The target was the copper chaperone PCu(A)C from Rhodoblastus. Its binding site lay across a set of strands and adjoining loops, where hydrophobic side chains sat among several arginines.

Target sequence: MSARLFTAACLALLLAPGAAQGEILLDHPWAQATPPKAVVGRAYVVITNKSNAVDHLVGVKTDAALSTEIAGIRILQDVPNLRRLYNIDIPAGRSFTFSPGGYHILLRNLKKPLVAGDRISGELEFENAGAVPVVFTVEDGPAR

The starting design was a helical minibinder of 74 residues: GEFPDLSPEQRKYLEQWAPALLPDAEKAGVTEAELRQMLHDELKGAKSKKAMLVAIENVYVQLQRKRRERQQAQ

Computed backbone of the complex, before any changes:
Amino acid sequence: MSARLFTAACLALLLAPGAAQGEILLDHPWAQATPPKAVVGRAYVVITNKSNAVDHLVGVKTDAALSTEIAGIRILQDVPNLRRLYNIDIPAGRSFTFSPGGYHILLRNLKKPLVAGDRISGELEFENAGAVPVVFTVEDGPAR
Amino acid sequence: GEFPDLSPEQRKYLEQWAPALLPDAEKAGVTEAELRQMLHDELKGAKSKKAMLVAIENVYVQLQRKRRERQQAQ
């Protein structure tokens, strides 16, 4: 029976085998250290779509929190705007930036506070590239 | 007047963003006066447009923390 399970196909999950992982570049995934007992955190990363077709970030998952939200602080034509995003288009060859003062990944209902030096495992979920593993490093100090 | 240590640009951001954040403050159990104090405390050291937007993000995250803390205490 074990020979049959070789087809297993561990596949699955290595997630979009092959091309998918090499098509998305992640630069500086990090999270802001939190105060003690904090139940909400924030994370940042720069995402580059290296493929020849548009892709869409459709979700973020992590064991560090019960849920996530993508939100951004904007002023458009002198009008303040707090924008929440459910789907982010990243054209071929282009990047999308999560950075302090722009868009952030909100980590809701943290299982524990984020301490500088911690590593947070998660996945960025793309429509075409599939689930792309990410590790956010928790960094100390004010948001950058 | 209120918060005399703020520059004109910092005050402009406080006045623009206090109304925009008030719904989130109310969900967090934060009064308008407390929200304006939080904005002051974050804006007083911000010297650039980017730093002021970071200050606003910091206040938003603080409101989300307070909201979740209230939900866990309920």
């Amino acid at each position: 029976m074990s020979a049959r399970l070789f087809t297993a196909a561990c596949l699955a999950l290595l997630l979009a085998p092959g091309a998918a992982q090499g098509e998305i570049l992640l630069d500086h995934p990090w999270a802001q250290a939190t105060p003690p007992k904090a139940v909400v955190g924030r994370a940042y990363v720069v995402i580059t779509n290296k493929s020849n077709a548009v892709d869409h970030l459709v979700g973020v998952k992590t064991d560090a929190a019960l849920s996530t939200e993508i939100a951004g602080i904007r002023i458009l034509q002198d009008v303040p705007n707090l924008r929440r995003l459910y789907n982010i288009d990243i054209p071929a060859g282009r990047s999308f930036t999560f950075s302090p003062g722009g868009y952030h990944i909100l980590l809701r209902n943290l299982k524990k506070p984020l301490v500088a030096g911690d590593r947070i495992s998660g996945e960025l979920e793309f429509e075409n590239a599939g689930a792309v593993p990410v590790v956010f490093t928790v960094e100390d100090g004010p948001a950058r | 007047g209120e918060f005399p240590d703020l520059s004109p640009e910092q005050r402009k951001y406080l006045e623009q963003w206090a109304p925009a954040l008030l719904p989130d403050a109310e969900k967090a159990g934060v009064t308008e006066a407390e929200l304006r104090q939080m904005l002051h405390d974050e804006l007083k050291g911000a010297k650039s447009k980017k730093a002021m937007l970071v200050a606003i993000e910091n206040v938003y995250v603080q409101l989300q923390r307070k909201r979740r803390e209230r939900q866990q205490a309920q």

Binder helix 1 lay against the target's Ile75, Pro80 and Arg84, while helix 3 ran from the target's Pro100 past Arg42 to Val40 and Arg108. All structures and effects described here were computed, not measured. Each variant was compared with the baseline, the best design up to that point.

## Variant 1: Glu57

Arginine in place of Glu57 had a strongly negative predicted effect. This helix 3 glutamate had formed a salt bridge with target Arg42, hydrogen-bonded to Tyr44 and the Gly101 backbone, and rested against Pro100 and His104. The variant could not be placed reliably, plausibly because two positive charges now met.

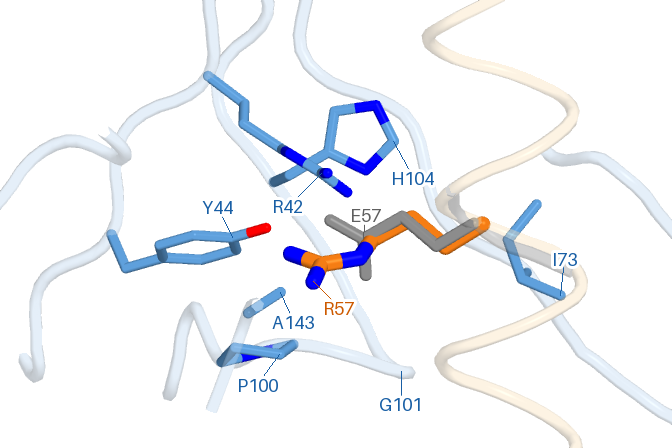
Arginine (orange) in place of Glu57 (gray), overlaid on the baseline pose, with target residues including Arg42, Tyr44 and His104 in blue. In every panel, a dashed line is a polar contact in that particular model; the text counts only contacts that most of the models share.

## Variant 2: Glu57

With threonine in place of Glu57, the predicted effect was again strongly negative, and no dependable binding geometry emerged. Short and neutral, threonine probably could not reach target Arg42 and Tyr44, which suggested that avoiding repulsion was not enough.

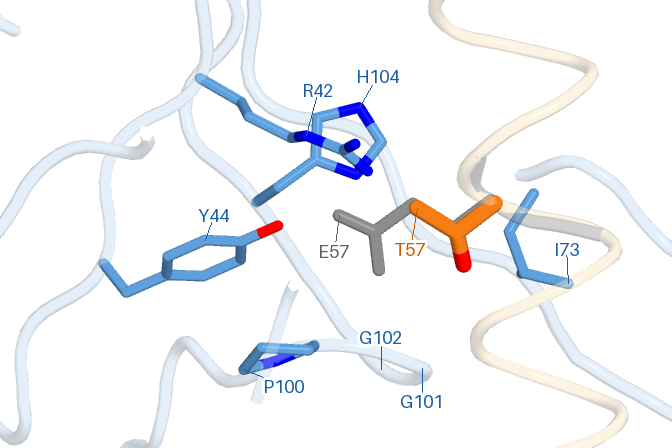
Threonine in place of Glu57, overlaid on the baseline pose near target Arg42 and Tyr44.

## Variant 3: Leu53

Tryptophan in place of Leu53 produced a large negative predicted effect. The leucine, on helix 3, had fitted against target Ile75 and Gly101. A bulky indole may have crowded this spot, although the modelled complex was too uncertain to show it.

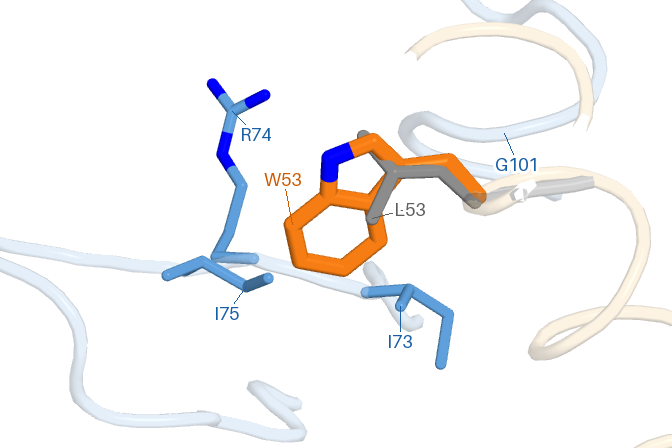
Tryptophan in place of Leu53, overlaid on the baseline pose near target Ile75 and Gly101.

## Variant 4: Trp17, Asn58 and Val61

Phenylalanine in place of Trp17, proline in place of Asn58 and isoleucine in place of Val61 were together strongly negative in the prediction. Trp17 had covered target Ile73, Arg74, Pro80 and Asn81, while the other two had contacted target Arg42. No credible arrangement remained. Proline could have distorted helix 3, and the smaller ring could have loosened packing, but the contributions could not be separated.

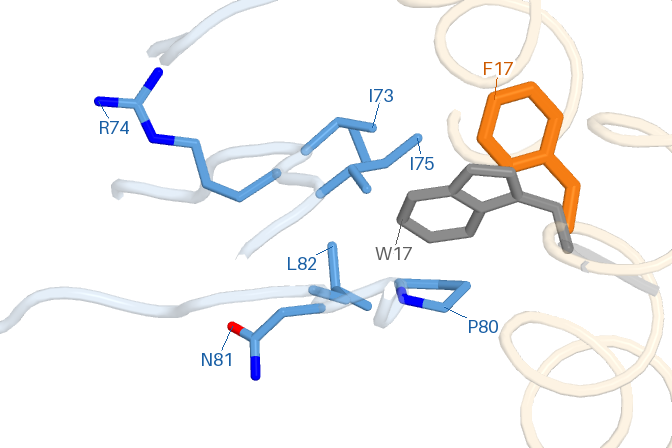
Phenylalanine in place of Trp17, overlaid on the baseline pose near target Ile73, Arg74 and Pro80.

## Variant 5: Asn58

The predicted effect of phenylalanine in place of Asn58 was strongly negative. The asparagine had hydrogen-bonded to target Arg42, which a nonpolar ring cannot do in the same way. That loss, or the added bulk, may explain why the binder's placement became uncertain.

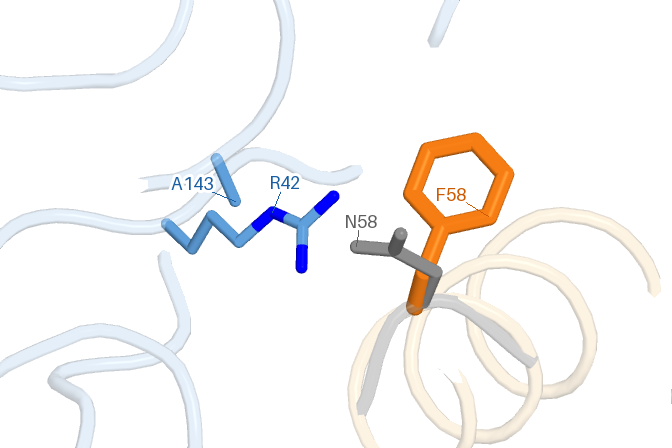
Phenylalanine in place of Asn58, overlaid on the baseline pose near target Arg42 and Ala143.

## Variant 6: Asp24

Asparagine in place of Asp24 gave a large negative predicted effect. The aspartate had tied helix 1 to target Arg84 through a salt bridge, and the variant had no reliable pose. Since the two side chains are similar in size, charge appeared to be what mattered.

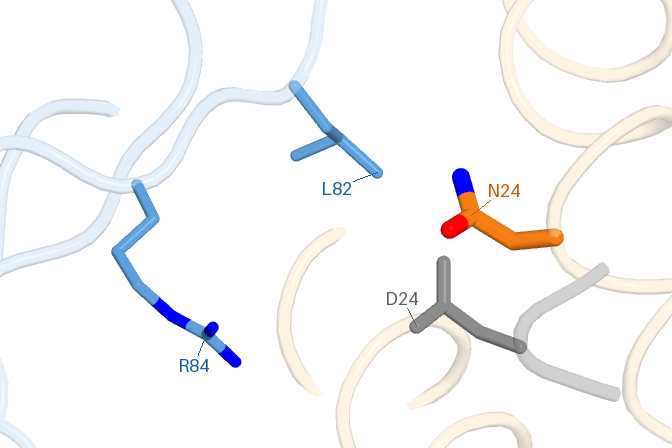
Asparagine in place of Asp24, with target Leu82 and Arg84.

## Variant 7: Gln64

For aspartate in place of Gln64, the predicted effect was negative. The helix 3 glutamine had touched target Val40 and Leu106. Aspartate kept the Leu106 contact and paired with target Arg108, but it left Val40 and approached the target's acidic Glu69. Binder Arg65 and Arg68 also lost contacts with Val40, and these costs apparently outweighed the new salt bridge.

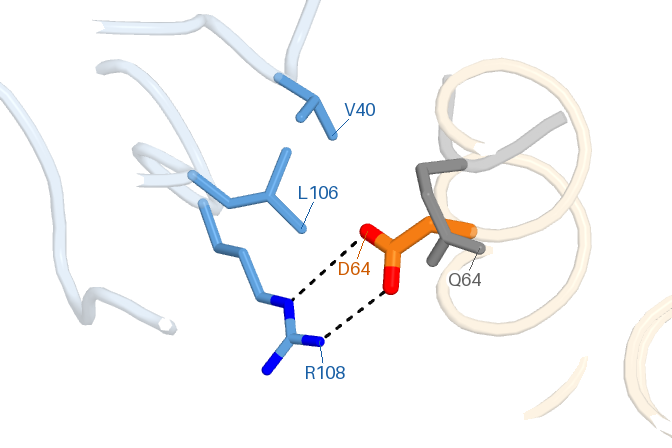
Aspartate in place of Gln64, with target Val40, Leu106 and Arg108.

## Variant 8: Glu57

Glutamine in place of Glu57 was strongly negative in its predicted effect, leaving the complex poorly defined. Glutamine retains the length of glutamate and can still hydrogen-bond, so the result pointed to the charged pairing with target Arg42.

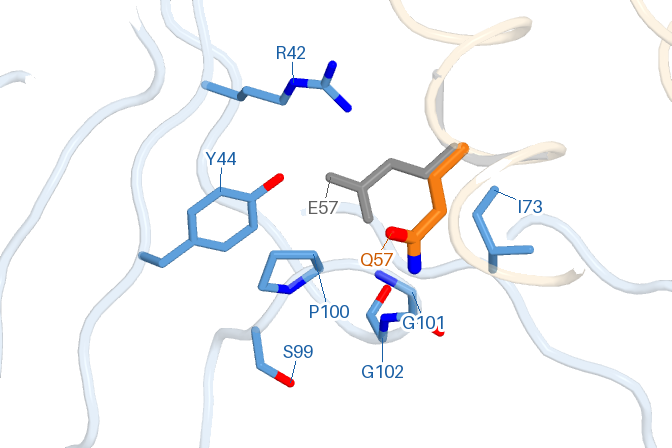
Glutamine in place of Glu57, overlaid on the baseline pose near target Arg42, Tyr44 and Gly101.

## Variant 9: Asp24

Methionine in place of Asp24 had a strongly negative predicted effect and yielded no trustworthy pose. A flexible hydrophobic chain evidently could not substitute for the salt bridge to target Arg84, in agreement with the asparagine result.

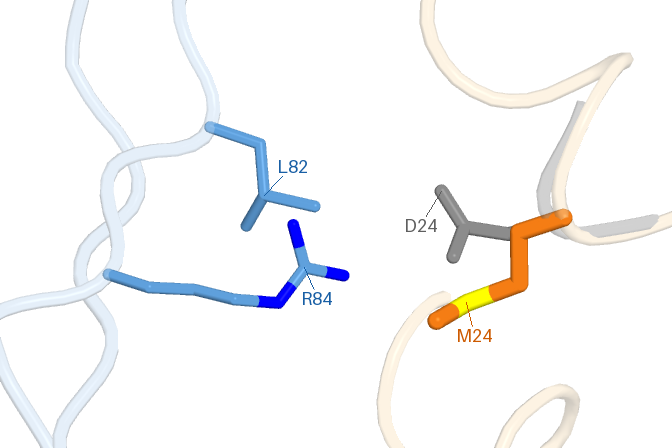
Methionine in place of Asp24, overlaid on the baseline pose near target Leu82 and Arg84.

## Variant 10: Arg65

With isoleucine in place of Arg65, the predicted effect was negative. The helix 3 arginine had touched target Pro35 and Val40 and hydrogen-bonded to the Val40 backbone. Isoleucine, whose side chain cannot make that bond, lay against target Val39 and Asn109. The binder shifted, gaining contacts with target Arg144 but losing helix 1 contacts, including the apparently important bridge from Asp24.

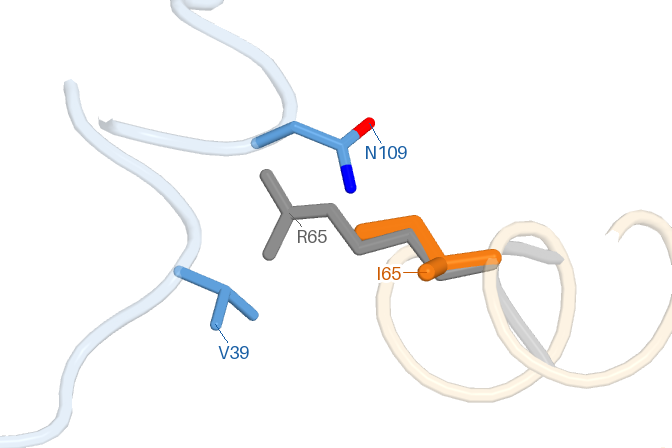
Isoleucine in place of Arg65 near target Val39 and Asn109, with the baseline binder overlaid on the new pose.

## Variant 11: Leu53

Isoleucine in place of Leu53 brought a large negative predicted effect. Leucine's fit against target Ile75 and Gly101 gave way to an uncertain complex. Because these residues are isomers, the position seemed sensitive to shape as well as bulk.

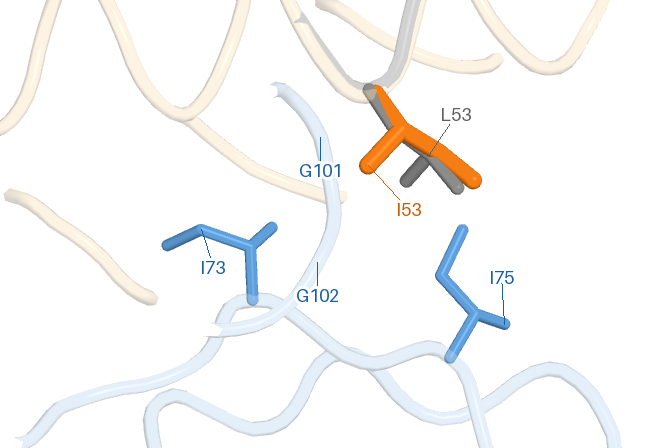
Isoleucine in place of Leu53, overlaid on the baseline pose near target Ile73, Ile75 and Gly101.

## Variant 12: Arg65

Glutamine in place of Arg65 had a strongly positive predicted effect. Where arginine had bonded to the backbone of target Val40, glutamine hydrogen-bonded to the backbone at Lys37, Val39 and Val40 and rested against Ala38. An amide both donates and accepts hydrogen bonds, which probably suited this exposed backbone. Gln65 entered the baseline.

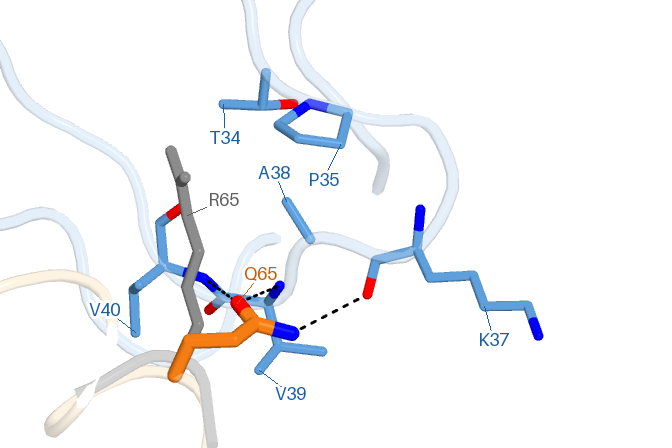
Glutamine in place of Arg65, with target Lys37, Ala38, Val39 and Val40.

## Variant 13: Arg68

The predicted effect of valine in place of Arg68 was positive. Late in helix 3, the arginine had touched target Val39 and the like-charged Arg108. Valine settled against target Val39 and Val40, and binder Gln64 gained a hydrogen bond to Arg108. Reduced repulsion and a hydrophobic match were likely reasons, and Val68 was carried forward.

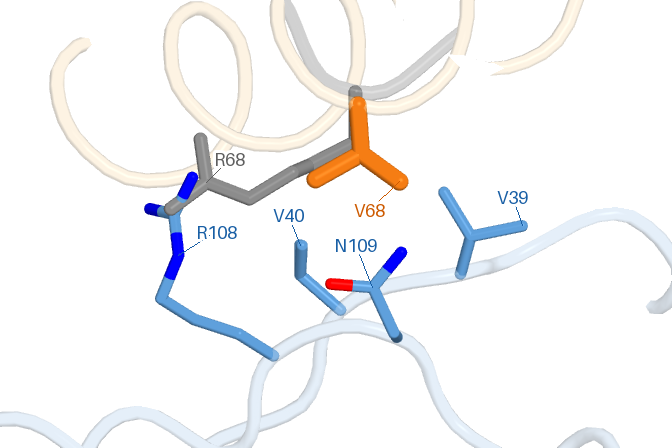
Valine in place of Arg68, with target Val39, Val40 and Arg108.

## Variant 14: Lys50, Val54 and Gln72

Tyrosine in place of Lys50, glutamate in place of Val54 and asparagine in place of Gln72 had a strongly negative joint predicted effect. Tyr50 reached target Tyr44, Pro100 and Gly101, where lysine had only grazed Pro100. Glu54 exchanged valine's Pro100 contact for target Arg42 and Arg144, while Asn72 made no lasting contact. The binder moved and lost helix 1 contacts, perhaps outweighing these additions along helix 3.

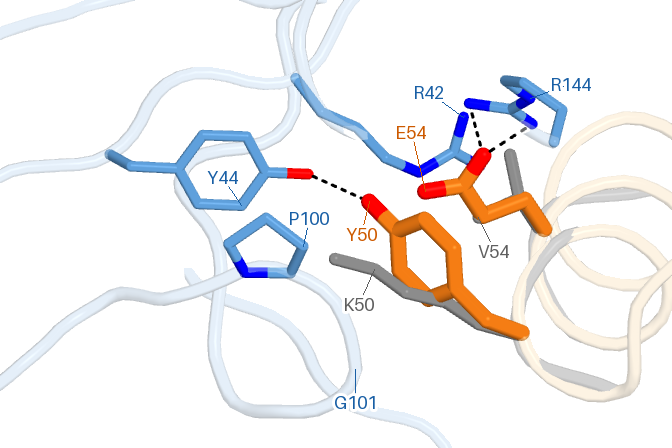
Glutamate in place of Val54 and tyrosine in place of Lys50 near target Arg42, Tyr44 and Arg144, with the baseline binder overlaid on the new pose.

## Variant 15: Lys12, Leu53 and Glu57

This variant combined tyrosine in place of Lys12, valine in place of Leu53 and histidine in place of Glu57, and its predicted effect was strongly negative. Val53 touched target Ile73 and Gly101, and His57 hydrogen-bonded to target Arg42 and His104, but the salt bridges to target Asp78 and Arg42 disappeared. Earlier single mutations made positions 53 and 57 both plausible causes.

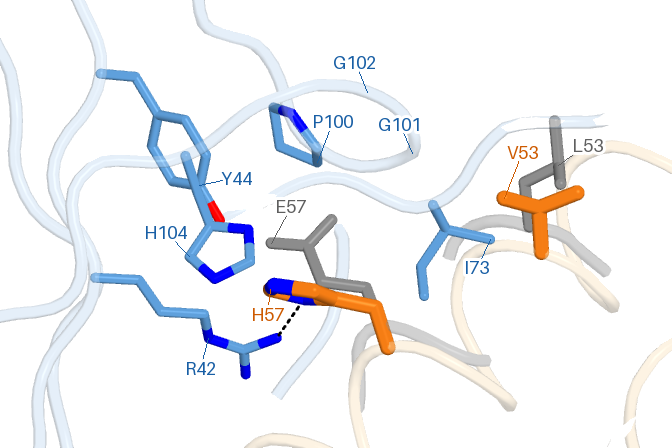
Histidine in place of Glu57 and valine in place of Leu53, with target Arg42, Ile73 and His104.

## Variant 16: Lys12, Gln16 and Gln64

Glutamate in place of Lys12, leucine in place of Gln16 and serine in place of Gln64 were together neutral in predicted effect. Positions 12 and 16 lost polar contacts with target Asp78, and position 64 its bond to target Arg108, while packing against target Pro80 and Leu106 persisted. Those polar contacts seemed dispensable, unless opposing effects cancelled. The baseline was unchanged.

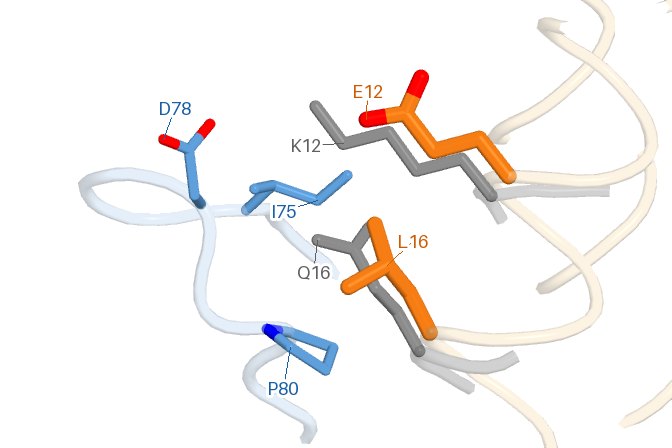
Leucine in place of Gln16 and glutamate in place of Lys12, with target Asp78 and Pro80.

## Variant 17: Ala20, Arg67 and Gln71

Valine in place of Ala20, isoleucine in place of Arg67 and glutamate in place of Gln71 gave a positive predicted effect. On helix 1, Val20 extended alanine's contact with target Pro80 to Leu82. Ile67 made no stable contact but removed a positive charge near target Arg108. Glu71 formed a salt bridge with that arginine, which Gln71 had only brushed, although binder Gln64 lost its bond to it. No mutation could be credited alone, and all three joined the baseline.

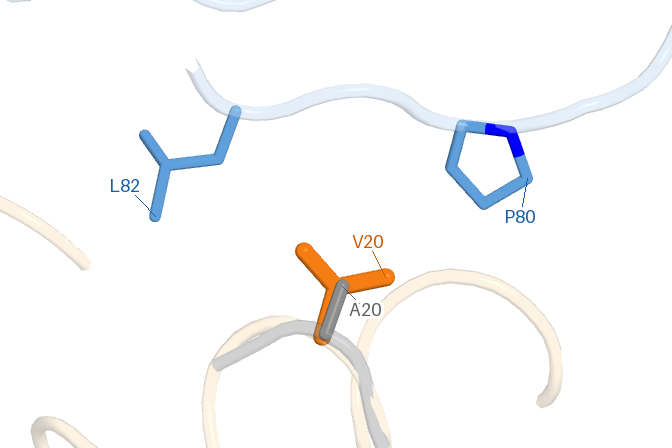
Valine in place of Ala20, with target Pro80 and Leu82.

## Variant 18: Val54

Phenylalanine in place of Val54 had an essentially neutral predicted effect. The ring kept valine's contact with target Pro100 and also reached Pro142, suggesting room for bulk but little reward for it. Valine was retained.

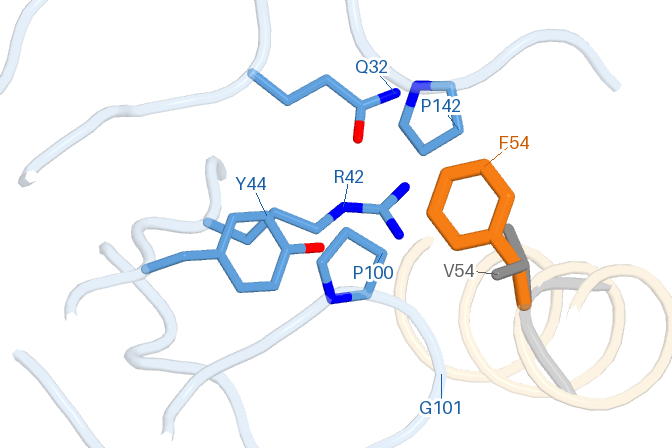
Phenylalanine in place of Val54, with target Pro100 and Pro142.

## Variant 19: Glu42

For glutamine in place of the binder's Glu42, the predicted effect was negligible. The mutation removed a salt bridge from helix 2 to target Arg144, a terminal residue that may be too mobile to provide a firm anchor. Glutamate stayed in the baseline.

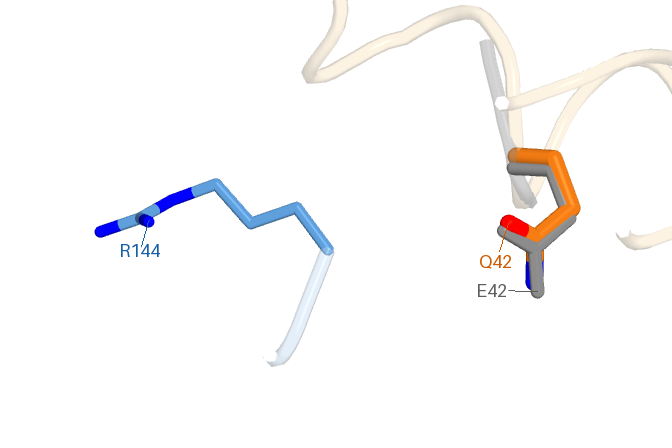
Glutamine in place of Glu42, with target Arg144.

## The best design and the target's preferences

The highest-ranked design carried Val20, Gln65, Ile67, Val68 and Glu71, and their combined predicted effect relative to the start was strongly positive.

Its sequence was: GEFPDLSPEQRKYLEQWAPVLLPDAEKAGVTEAELRQMLHDELKGAKSKKAMLVAIENVYVQLQQKIVEREQAQ

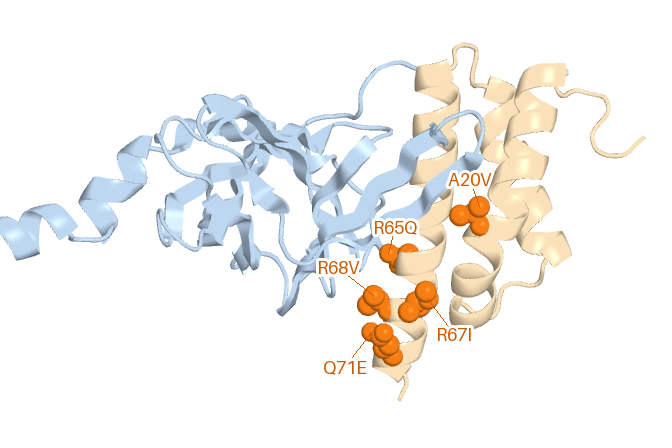
The final complex, with the target in pale blue, the binder in pale orange and side chains that differ from the start as orange spheres.

The predictions favored a binder that met the target's central arginines with acidic side chains: Glu57 for Arg42 and Asp24 for Arg84, where even the corresponding amides fared far worse. They also favored leucine at binder position 53, asparagine over an aromatic ring at 58, and glutamine at 65 to bond with the target backbone. Binder Trp17 and Tyr60 supplied broad aromatic packing, though neither was tested alone.

Near target Val39 and Arg108, the predictions preferred a small hydrophobic residue, valine, to arginine at position 68. Val20, Ile67 and Glu71 were favored as a group, while positions 12, 16, 42 and 54 tolerated some change. The mutations to avoid, on this computed evidence, were those that removed either central acid, reshaped Leu53, put aspartate at 64 near target Glu69, or gave up hydrogen bonding at 65.